# Mutating a minibinder against alkylmercury lyase

The target is alkylmercury lyase from Nocardiaceae.

Target sequence: MMHLEILQVPDCPNVQLLEQRIEHVLAEESIDWELRHVIVDDPRSARLAGMTGSPTLLVDGRDPFAEPDQVPNVSCRLYRDSTGEVGGAPTVAALRGAFGMAAPTADVEGDE

Starting binder sequence: MEDYEEIFERVLRVVERNPDAYSGKPLNLNTEDGSIQFGFDPEQGLVAASSRVDDDDVLEAFERFRRRRRQ

A model of the two together, with the target as the first chain:
Amino acid sequence: MMHLEILQVPDCPNVQLLEQRIEHVLAEESIDWELRHVIVDDPRSARLAGMTGSPTLLVDGRDPFAEPDQVPNVSCRLYRDSTGEVGGAPTVAALRGAFGMAAPTADVEGDE
Amino acid sequence: MEDYEEIFERVLRVVERNPDAYSGKPLNLNTEDGSIQFGFDPEQGLVAASSRVDDDDVLEAFERFRRRRRQ
């Protein structure tokens, strides 16, 4: 069973986008999963929950999109994909990677 | 190789489609060179940009970006 948490500020419409993408990706697989939402609206709660902007997705307690200089904060988090496009949530492709479904080394031969 | 003005254009495009979603809070975008924080005003668009790692280049690019918007 995979445990998903969406850390969010109140009234964040990008949460719906993230939810829809999660459901889309996981509907392709026979994976047991559950999703919880955690409302975070002050700096202390952001630090305790690990929200580095809304929305933050945790997969089994880890942010698969974490970057080295991120600090917990109450902000709007934007995501940039490998093509340079910016959006309010990770792409479907990024989510597949985060869930371990379409790992590049599994389906794409690395030339080493 | 980062084109900060292109990044600013893409960020603006996202936030102006949903001003209420991004109002009242700073915006945070992680790039391979570090994170960039933006100030957003629903009436004026992006009003500030800063970076802990590459602040001088980000600030110069943001001034060019804002100047272009005014014209």

All structures and effects on binding described here are computed predictions, not laboratory measurements.

## 1. R10L+L29F

With R10L+L29F, predicted binding gets worse. Binder Arg10, in the first helix, forms a salt bridge with target Glu85 and a hydrogen bond to the target's Gly84 backbone. Leucine can make neither and touches only target Val86.

In the binder's first strand, Leu29 rests against target Leu78, Tyr79, Arg80 and Val86, and phenylalanine loses the Tyr79 contact. Other binder contacts also disappear, so the larger ring may disturb the fit, though neither mutation is tested alone. The starting design remains the running best.

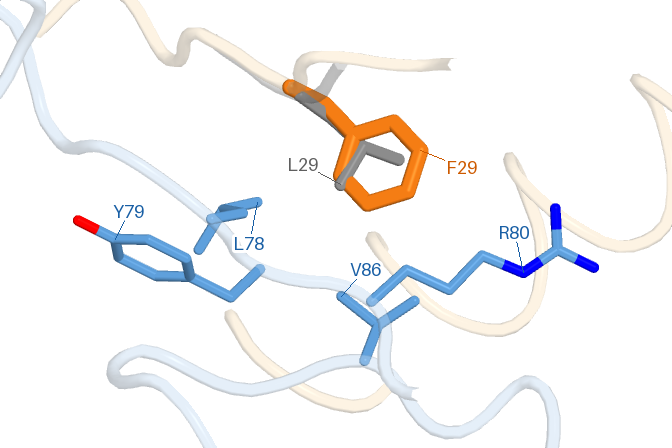
L29F beside target Leu78, Tyr79, Arg80 and Val86, with the old side chain gray, the new one orange and target residues blue. Throughout, dashed lines are the polar contacts of just the one model drawn; the discussion ignores those that don't recur across predictions.

## 2. I7D+V11W

The predicted verdict on I7D+V11W is strongly destabilizing for binding. In the running best, these helix positions supply nonpolar contacts: binder Ile7 lies against target Arg80, and binder Val11 against target Leu78 and Val86. The variant cannot be placed reliably on the target. Aspartate may be costly to bury, or tryptophan too large for the space valine fills.

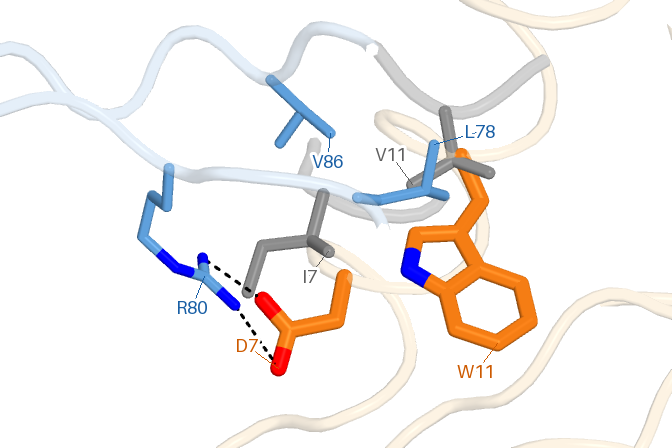
V11W and I7D with target Leu78, Arg80 and Val86.

## 3. R10A+P26Q+N30Q

Carrying R10A+P26Q+N30Q, the binder forms a modelled interaction that roughly matches that of the running best. Binder Ala10 retains only the contact with target Val86, suggesting that arginine's polar bonds are dispensable. Binder Gln26 loses proline's contact with target Ser75 but keeps the backbone hydrogen bond to target Cys76. Binder Gln30 stays against target Glu67 without asparagine's hydrogen bond to target Gln70. A new contact between binder Leu27 and target Leu78 may offset these losses.

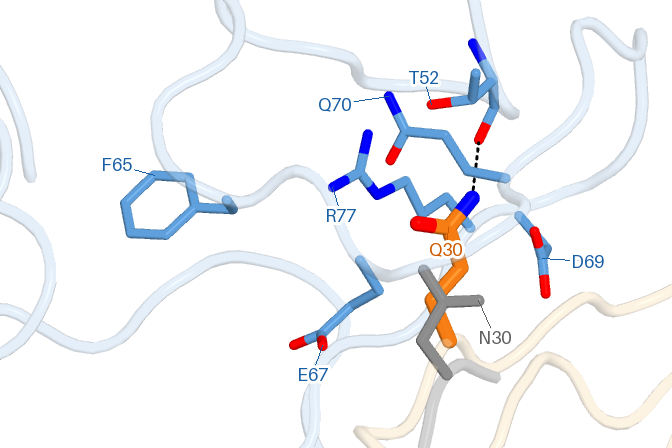
N30Q among target Thr52, Glu67, Asp69, Gln70 and Arg77.

## 4. R10E+N30D

The R10E+N30D variant is computed to be inconsequential. Binder Asp30, similar in shape to asparagine, preserves both the contact with target Glu67 and the hydrogen bond to target Gln70. Reversing the charge at binder position 10 removes the bonds to target Gly84 and Glu85 but leaves the contact with target Val86. Salt bridges exposed to water often contribute little, which may apply here.

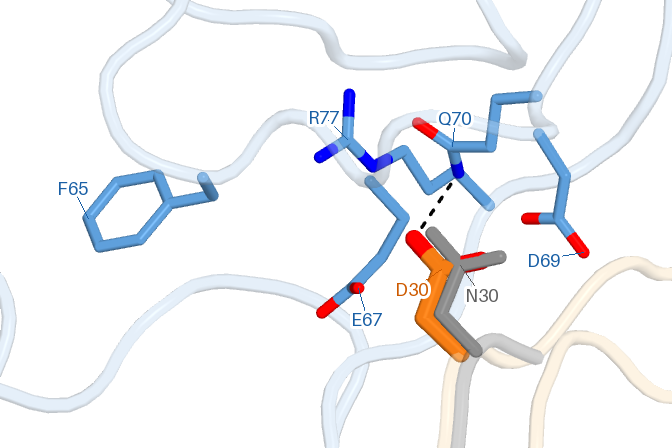
N30D near target Phe65, Glu67, Asp69, Gln70 and Arg77.

## 5. P26I+N30H

Should P26I+N30H be made, recognition of the target is expected to continue essentially unaltered. Binder Ile26 reproduces proline's contacts with target Ser75 and Cys76. Binder His30 leaves target Glu67, keeps a hydrogen bond to Gln70, and adds others to the target's Arg77 and its backbone at Thr52 and Leu78. The extra bonds bring no evident gain, perhaps because they replace bonds to water.

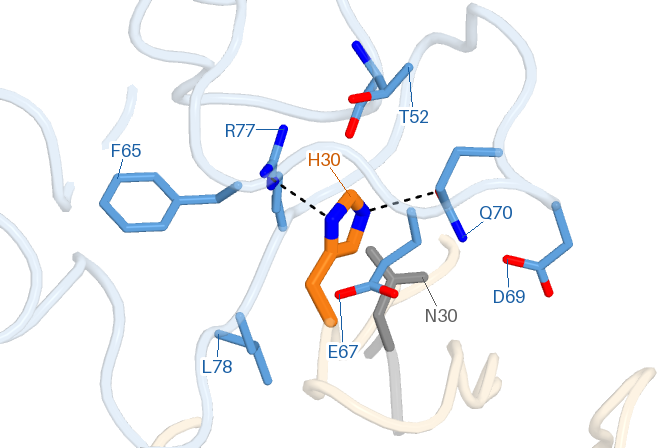
N30H with target Thr52, Glu67, Gln70, Arg77 and Leu78.

## 6. V11L+Y22T+P26I

Relative to the running best, V11L+Y22T+P26I greatly weakens the predicted association, leaving no dependable bound arrangement. Binder Tyr22 normally reaches from a loop to hydrogen-bond with target Asn14 and lean on target Cys76, and threonine is probably too short for both. Binder Leu11 might also crowd target Leu78 and Val86. Since variant 5 tolerates P26I, suspicion falls on the other two mutations.

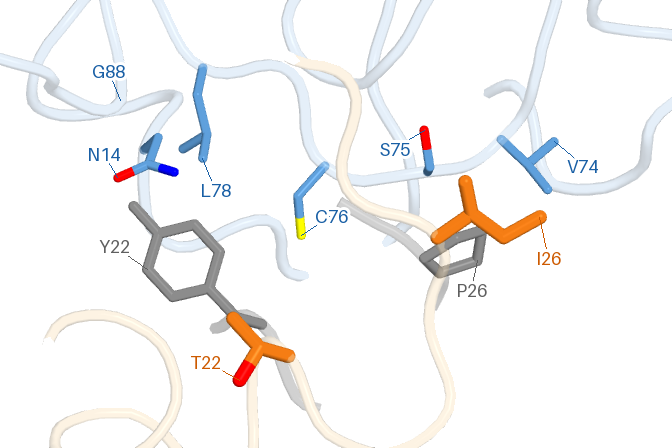
P26I and Y22T near target Asn14, Ser75, Cys76 and Leu78.

## 7. Y22R+K25T+L29Y

When it comes to Y22R+K25T+L29Y, predicted binding gets much worse. The mutations replace binder Tyr22, binder Lys25 beside target Val9 and Cys76, and binder Leu29 on the patch around target Leu78. The variant's position is too uncertain to assign new contacts. A bulky tyrosine at binder position 29 may fit poorly, as suspected for phenylalanine, but either loop mutation could also be responsible.

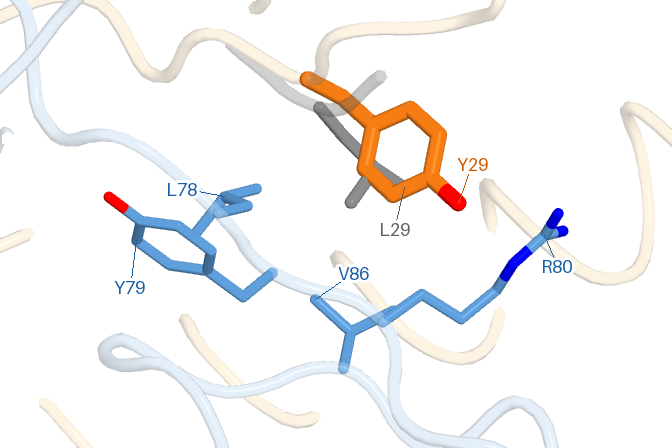
L29Y with target Leu78, Tyr79, Arg80 and Val86.

## 8. R10E+P26Q

For R10E+P26Q, the computed verdict is neutral for binding. Binder Glu10 again touches only target Val86, while binder Leu29 loses its contact with that residue. Binder Gln26 gives up target Ser75 but holds the backbone bond to target Cys76. A bond between backbones needs no particular side chain, which probably explains why position 26 accepts proline, glutamine and isoleucine.

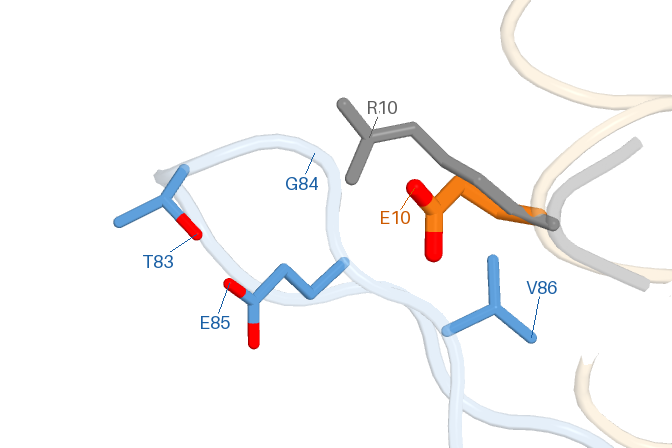
R10E beside target Thr83, Gly84, Glu85 and Val86.

## 9. I7D+Y22L+L29Q

Carrying I7D+Y22L+L29Q, the binder is predicted to interact far more weakly than the running best, and no trustworthy complex emerges. Binder Leu22 lacks the hydroxyl for bonding to target Asn14. Binder Asp7 and Gln29 put polar groups where hydrocarbon lay against target Arg80 and its surroundings. Losing nonpolar packing is a plausible cause, although the effects cannot be separated.

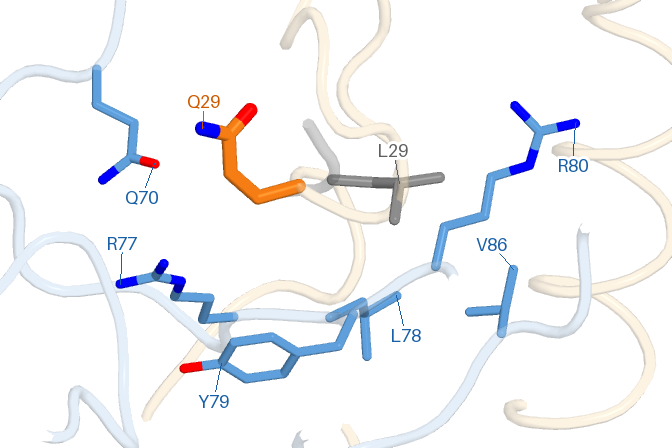
L29Q, with the variant laid onto the earlier design's pose, near target Leu78, Tyr79, Arg80 and Val86.

## 10. E2Y+I7W

The E2Y+I7W variant comes out as detrimental to predicted binding. Binder Glu2 forms a salt bridge with target Arg80, whereas tyrosine finds no lasting partner. Binder Trp7 still meets that arginine, but binder Leu29 loses target Val86 and binder Asn30 loses its bond to target Gln70. The missing charge pair, displacement by tryptophan, or both may account for the loss.

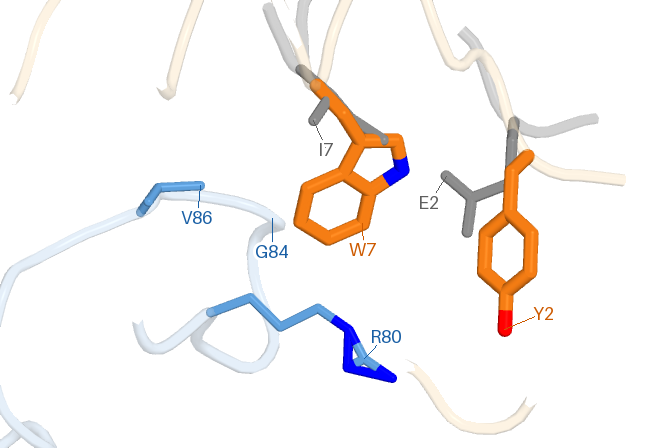
I7W and E2Y with target Arg80, Gly84 and Val86.

## 11. V14L+N30Q

Should V14L+N30Q be made, recognition of the target is predicted to improve. In the first helix, binder Val14 touches only target Val86, while the longer leucine also reaches target Leu78 and Gly87. As in variant 3, binder Gln30 drops the hydrogen bond to target Gln70, and binder Leu27 gains target Leu78.

Because that earlier variant is neutral, fuller hydrophobic packing by Leu14 is the likelier explanation, though it is not tested alone. Both mutations are carried forward into the new running best.

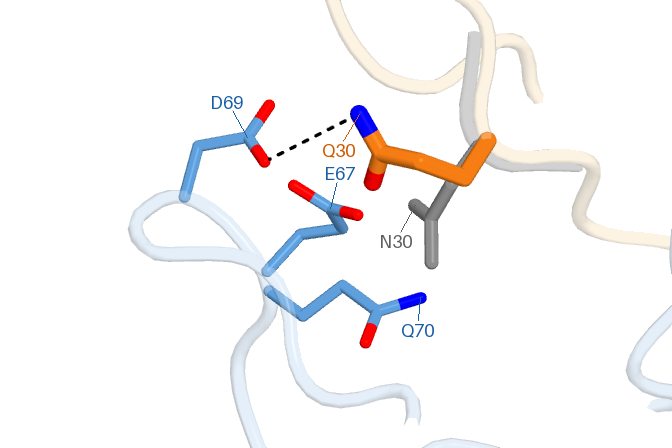
N30Q beside target Glu67, Asp69 and Gln70.

## 12. R10A+K25R+D57R

Relative to the new running best, R10A+K25R+D57R strengthens the modelled association. Binder Ala10 gives up target Gly84 and Glu85 while keeping Val86. Binder Arg25 lies against target Val9, whereas lysine touched target Cys76, and binder Pro26 loses target Ser75. Position 57, in the binder's second helix, has no persistent target contact before or after. These contacts do not explain the gain. All three mutations join the running best.

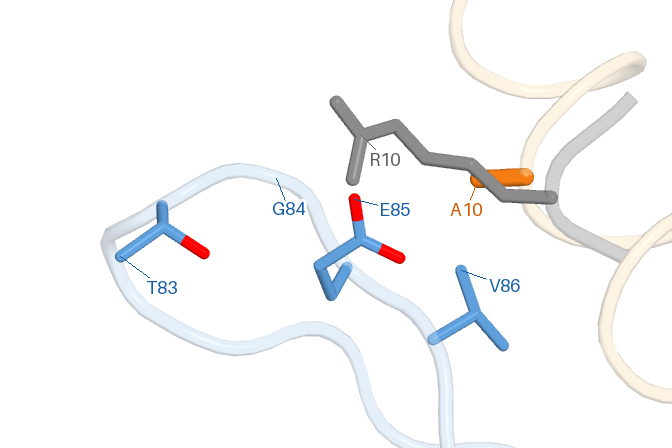
R10A with target Thr83, Gly84, Glu85 and Val86.

## 13. P42R+R69Q

With P42R+R69Q, predicted binding stays about where it was. Binder position 42 is in a loop and position 69 in the second helix. Neither engages the target with its old or new side chain, which is consistent with the outcome.

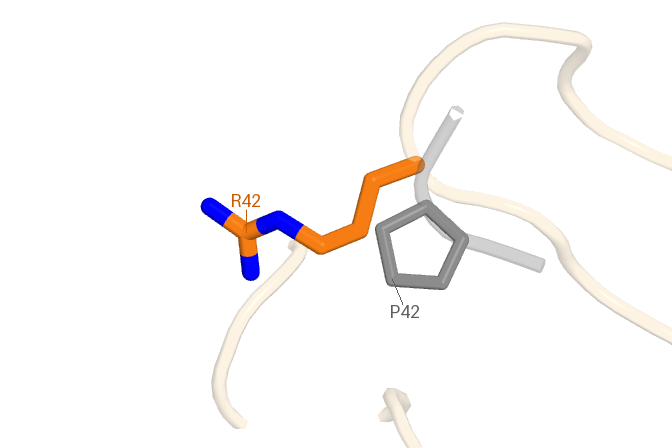
P42R, with no target residue close enough to be drawn.

## 14. L27M+E32S

The predicted verdict on L27M+E32S is neutral for binding. In the binder's first strand, Met27 covers target Cys76 and Leu78 as leucine does, a reasonable result for a similarly sized hydrophobic residue. Binder position 32 stays out of contact. New hydrogen bonds link binder Asn28 to target Asn73 and Ser75, and binder Gln30 to target Asp69, yet bring no clear advantage. The variant is not kept.

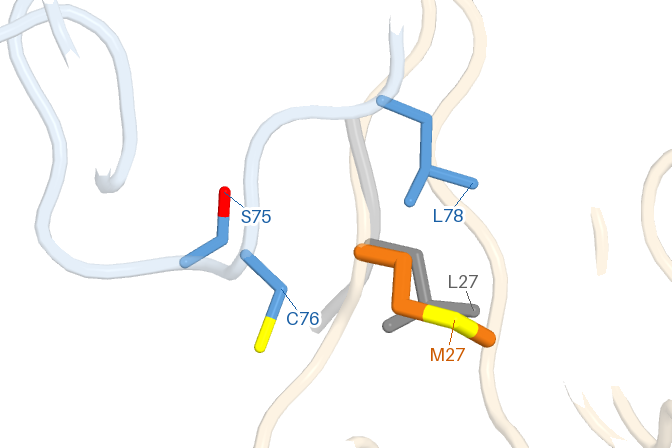
L27M against target Ser75, Cys76 and Leu78.

## 15. L29E+T31R

Carrying L29E+T31R, the binder forms a weaker predicted interaction than the running best. Binder Glu29 gains a salt bridge with target Arg80 but loses target Tyr79 and Val86. Binder Thr31 only grazes target Glu67, and its replacement puts a positive charge near target Arg80.

Binder Gln30 gains hydrogen bonds, but the binder's Ala10 and Val11 lose target Val86, and its Leu14 loses target Leu78. Lost packing and charge repulsion probably outweigh the polar gains.

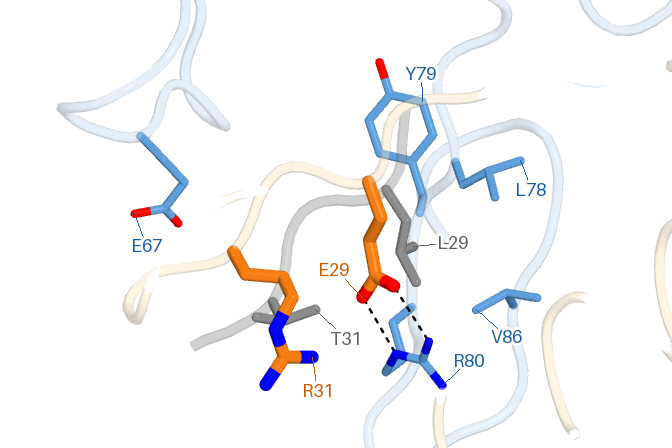
L29E and T31R with target Glu67, Leu78, Tyr79, Arg80 and Val86.

## 16. L27M+Q37L+R70Q

The L27M+Q37L+R70Q variant makes little difference to computed binding. Binder Met27 again preserves the contacts with target Cys76 and Leu78, and binder Asn28 gains a hydrogen bond to target Ser75. In the binder's second strand, Leu37 just brushes that serine, where glutamine made no lasting contact. Binder position 70 remains off the interface. Little seems to change in the central packing, and the running best stands.

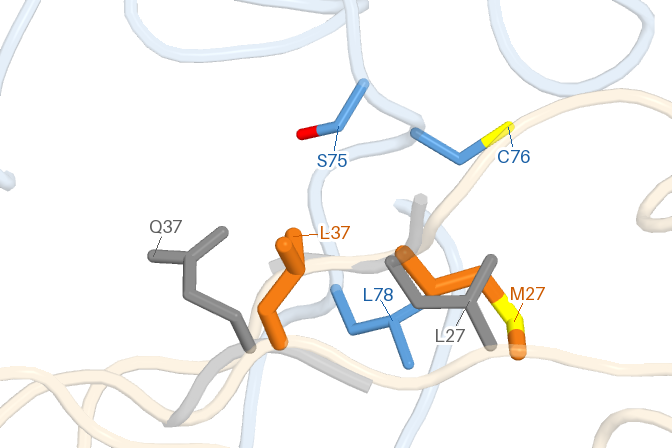
L27M and Q37L near target Ser75, Cys76 and Leu78.

## The final design and what the target wants

The overall best is variant 12, which carries R10A+V14L+K25R+N30Q+D57R and is predicted to bind far better than the start, with a confidently modelled interface.

Final sequence: MEDYEEIFEAVLRLVERNPDAYSGRPLNLQTEDGSIQFGFDPEQGLVAASSRVDDDRVLEAFERFRRRRRQ

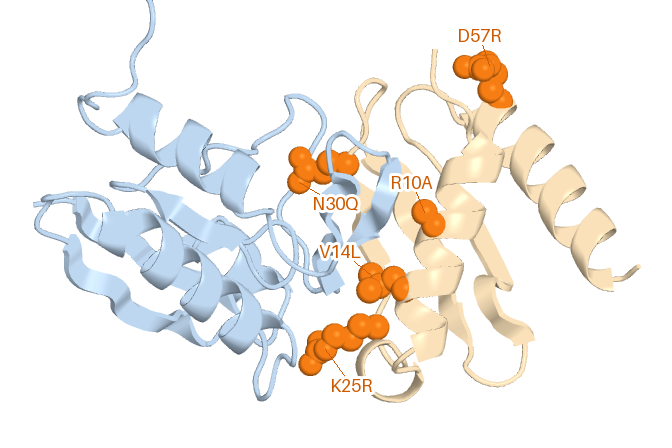
The whole final complex, with the target pale blue, the binder pale orange and side chains that differ from the start as orange spheres.

The predictions favor a binder that pairs its backbone, at positions 26 and 28, with the target strand at Cys76 and Leu78, and covers target Leu78 and Val86 with moderately sized hydrophobic side chains. On the binder, these are Val11, Leu14, Leu29, and leucine or methionine at 27. Around this core, they favor keeping binder Glu2 and Ile7 against target Arg80, and binder Tyr22 against target Asn14 and Cys76, although all this evidence comes from combined mutations.

Binder positions 10, 26 and 30 accept varied side chains, and extra hydrogen bonds alone offer little predicted benefit. The changes to avoid are large aromatics at binder positions 7, 11 and 29, polar or charged groups at 7 and 29, replacement of Tyr22, and a positive charge beside target Arg80.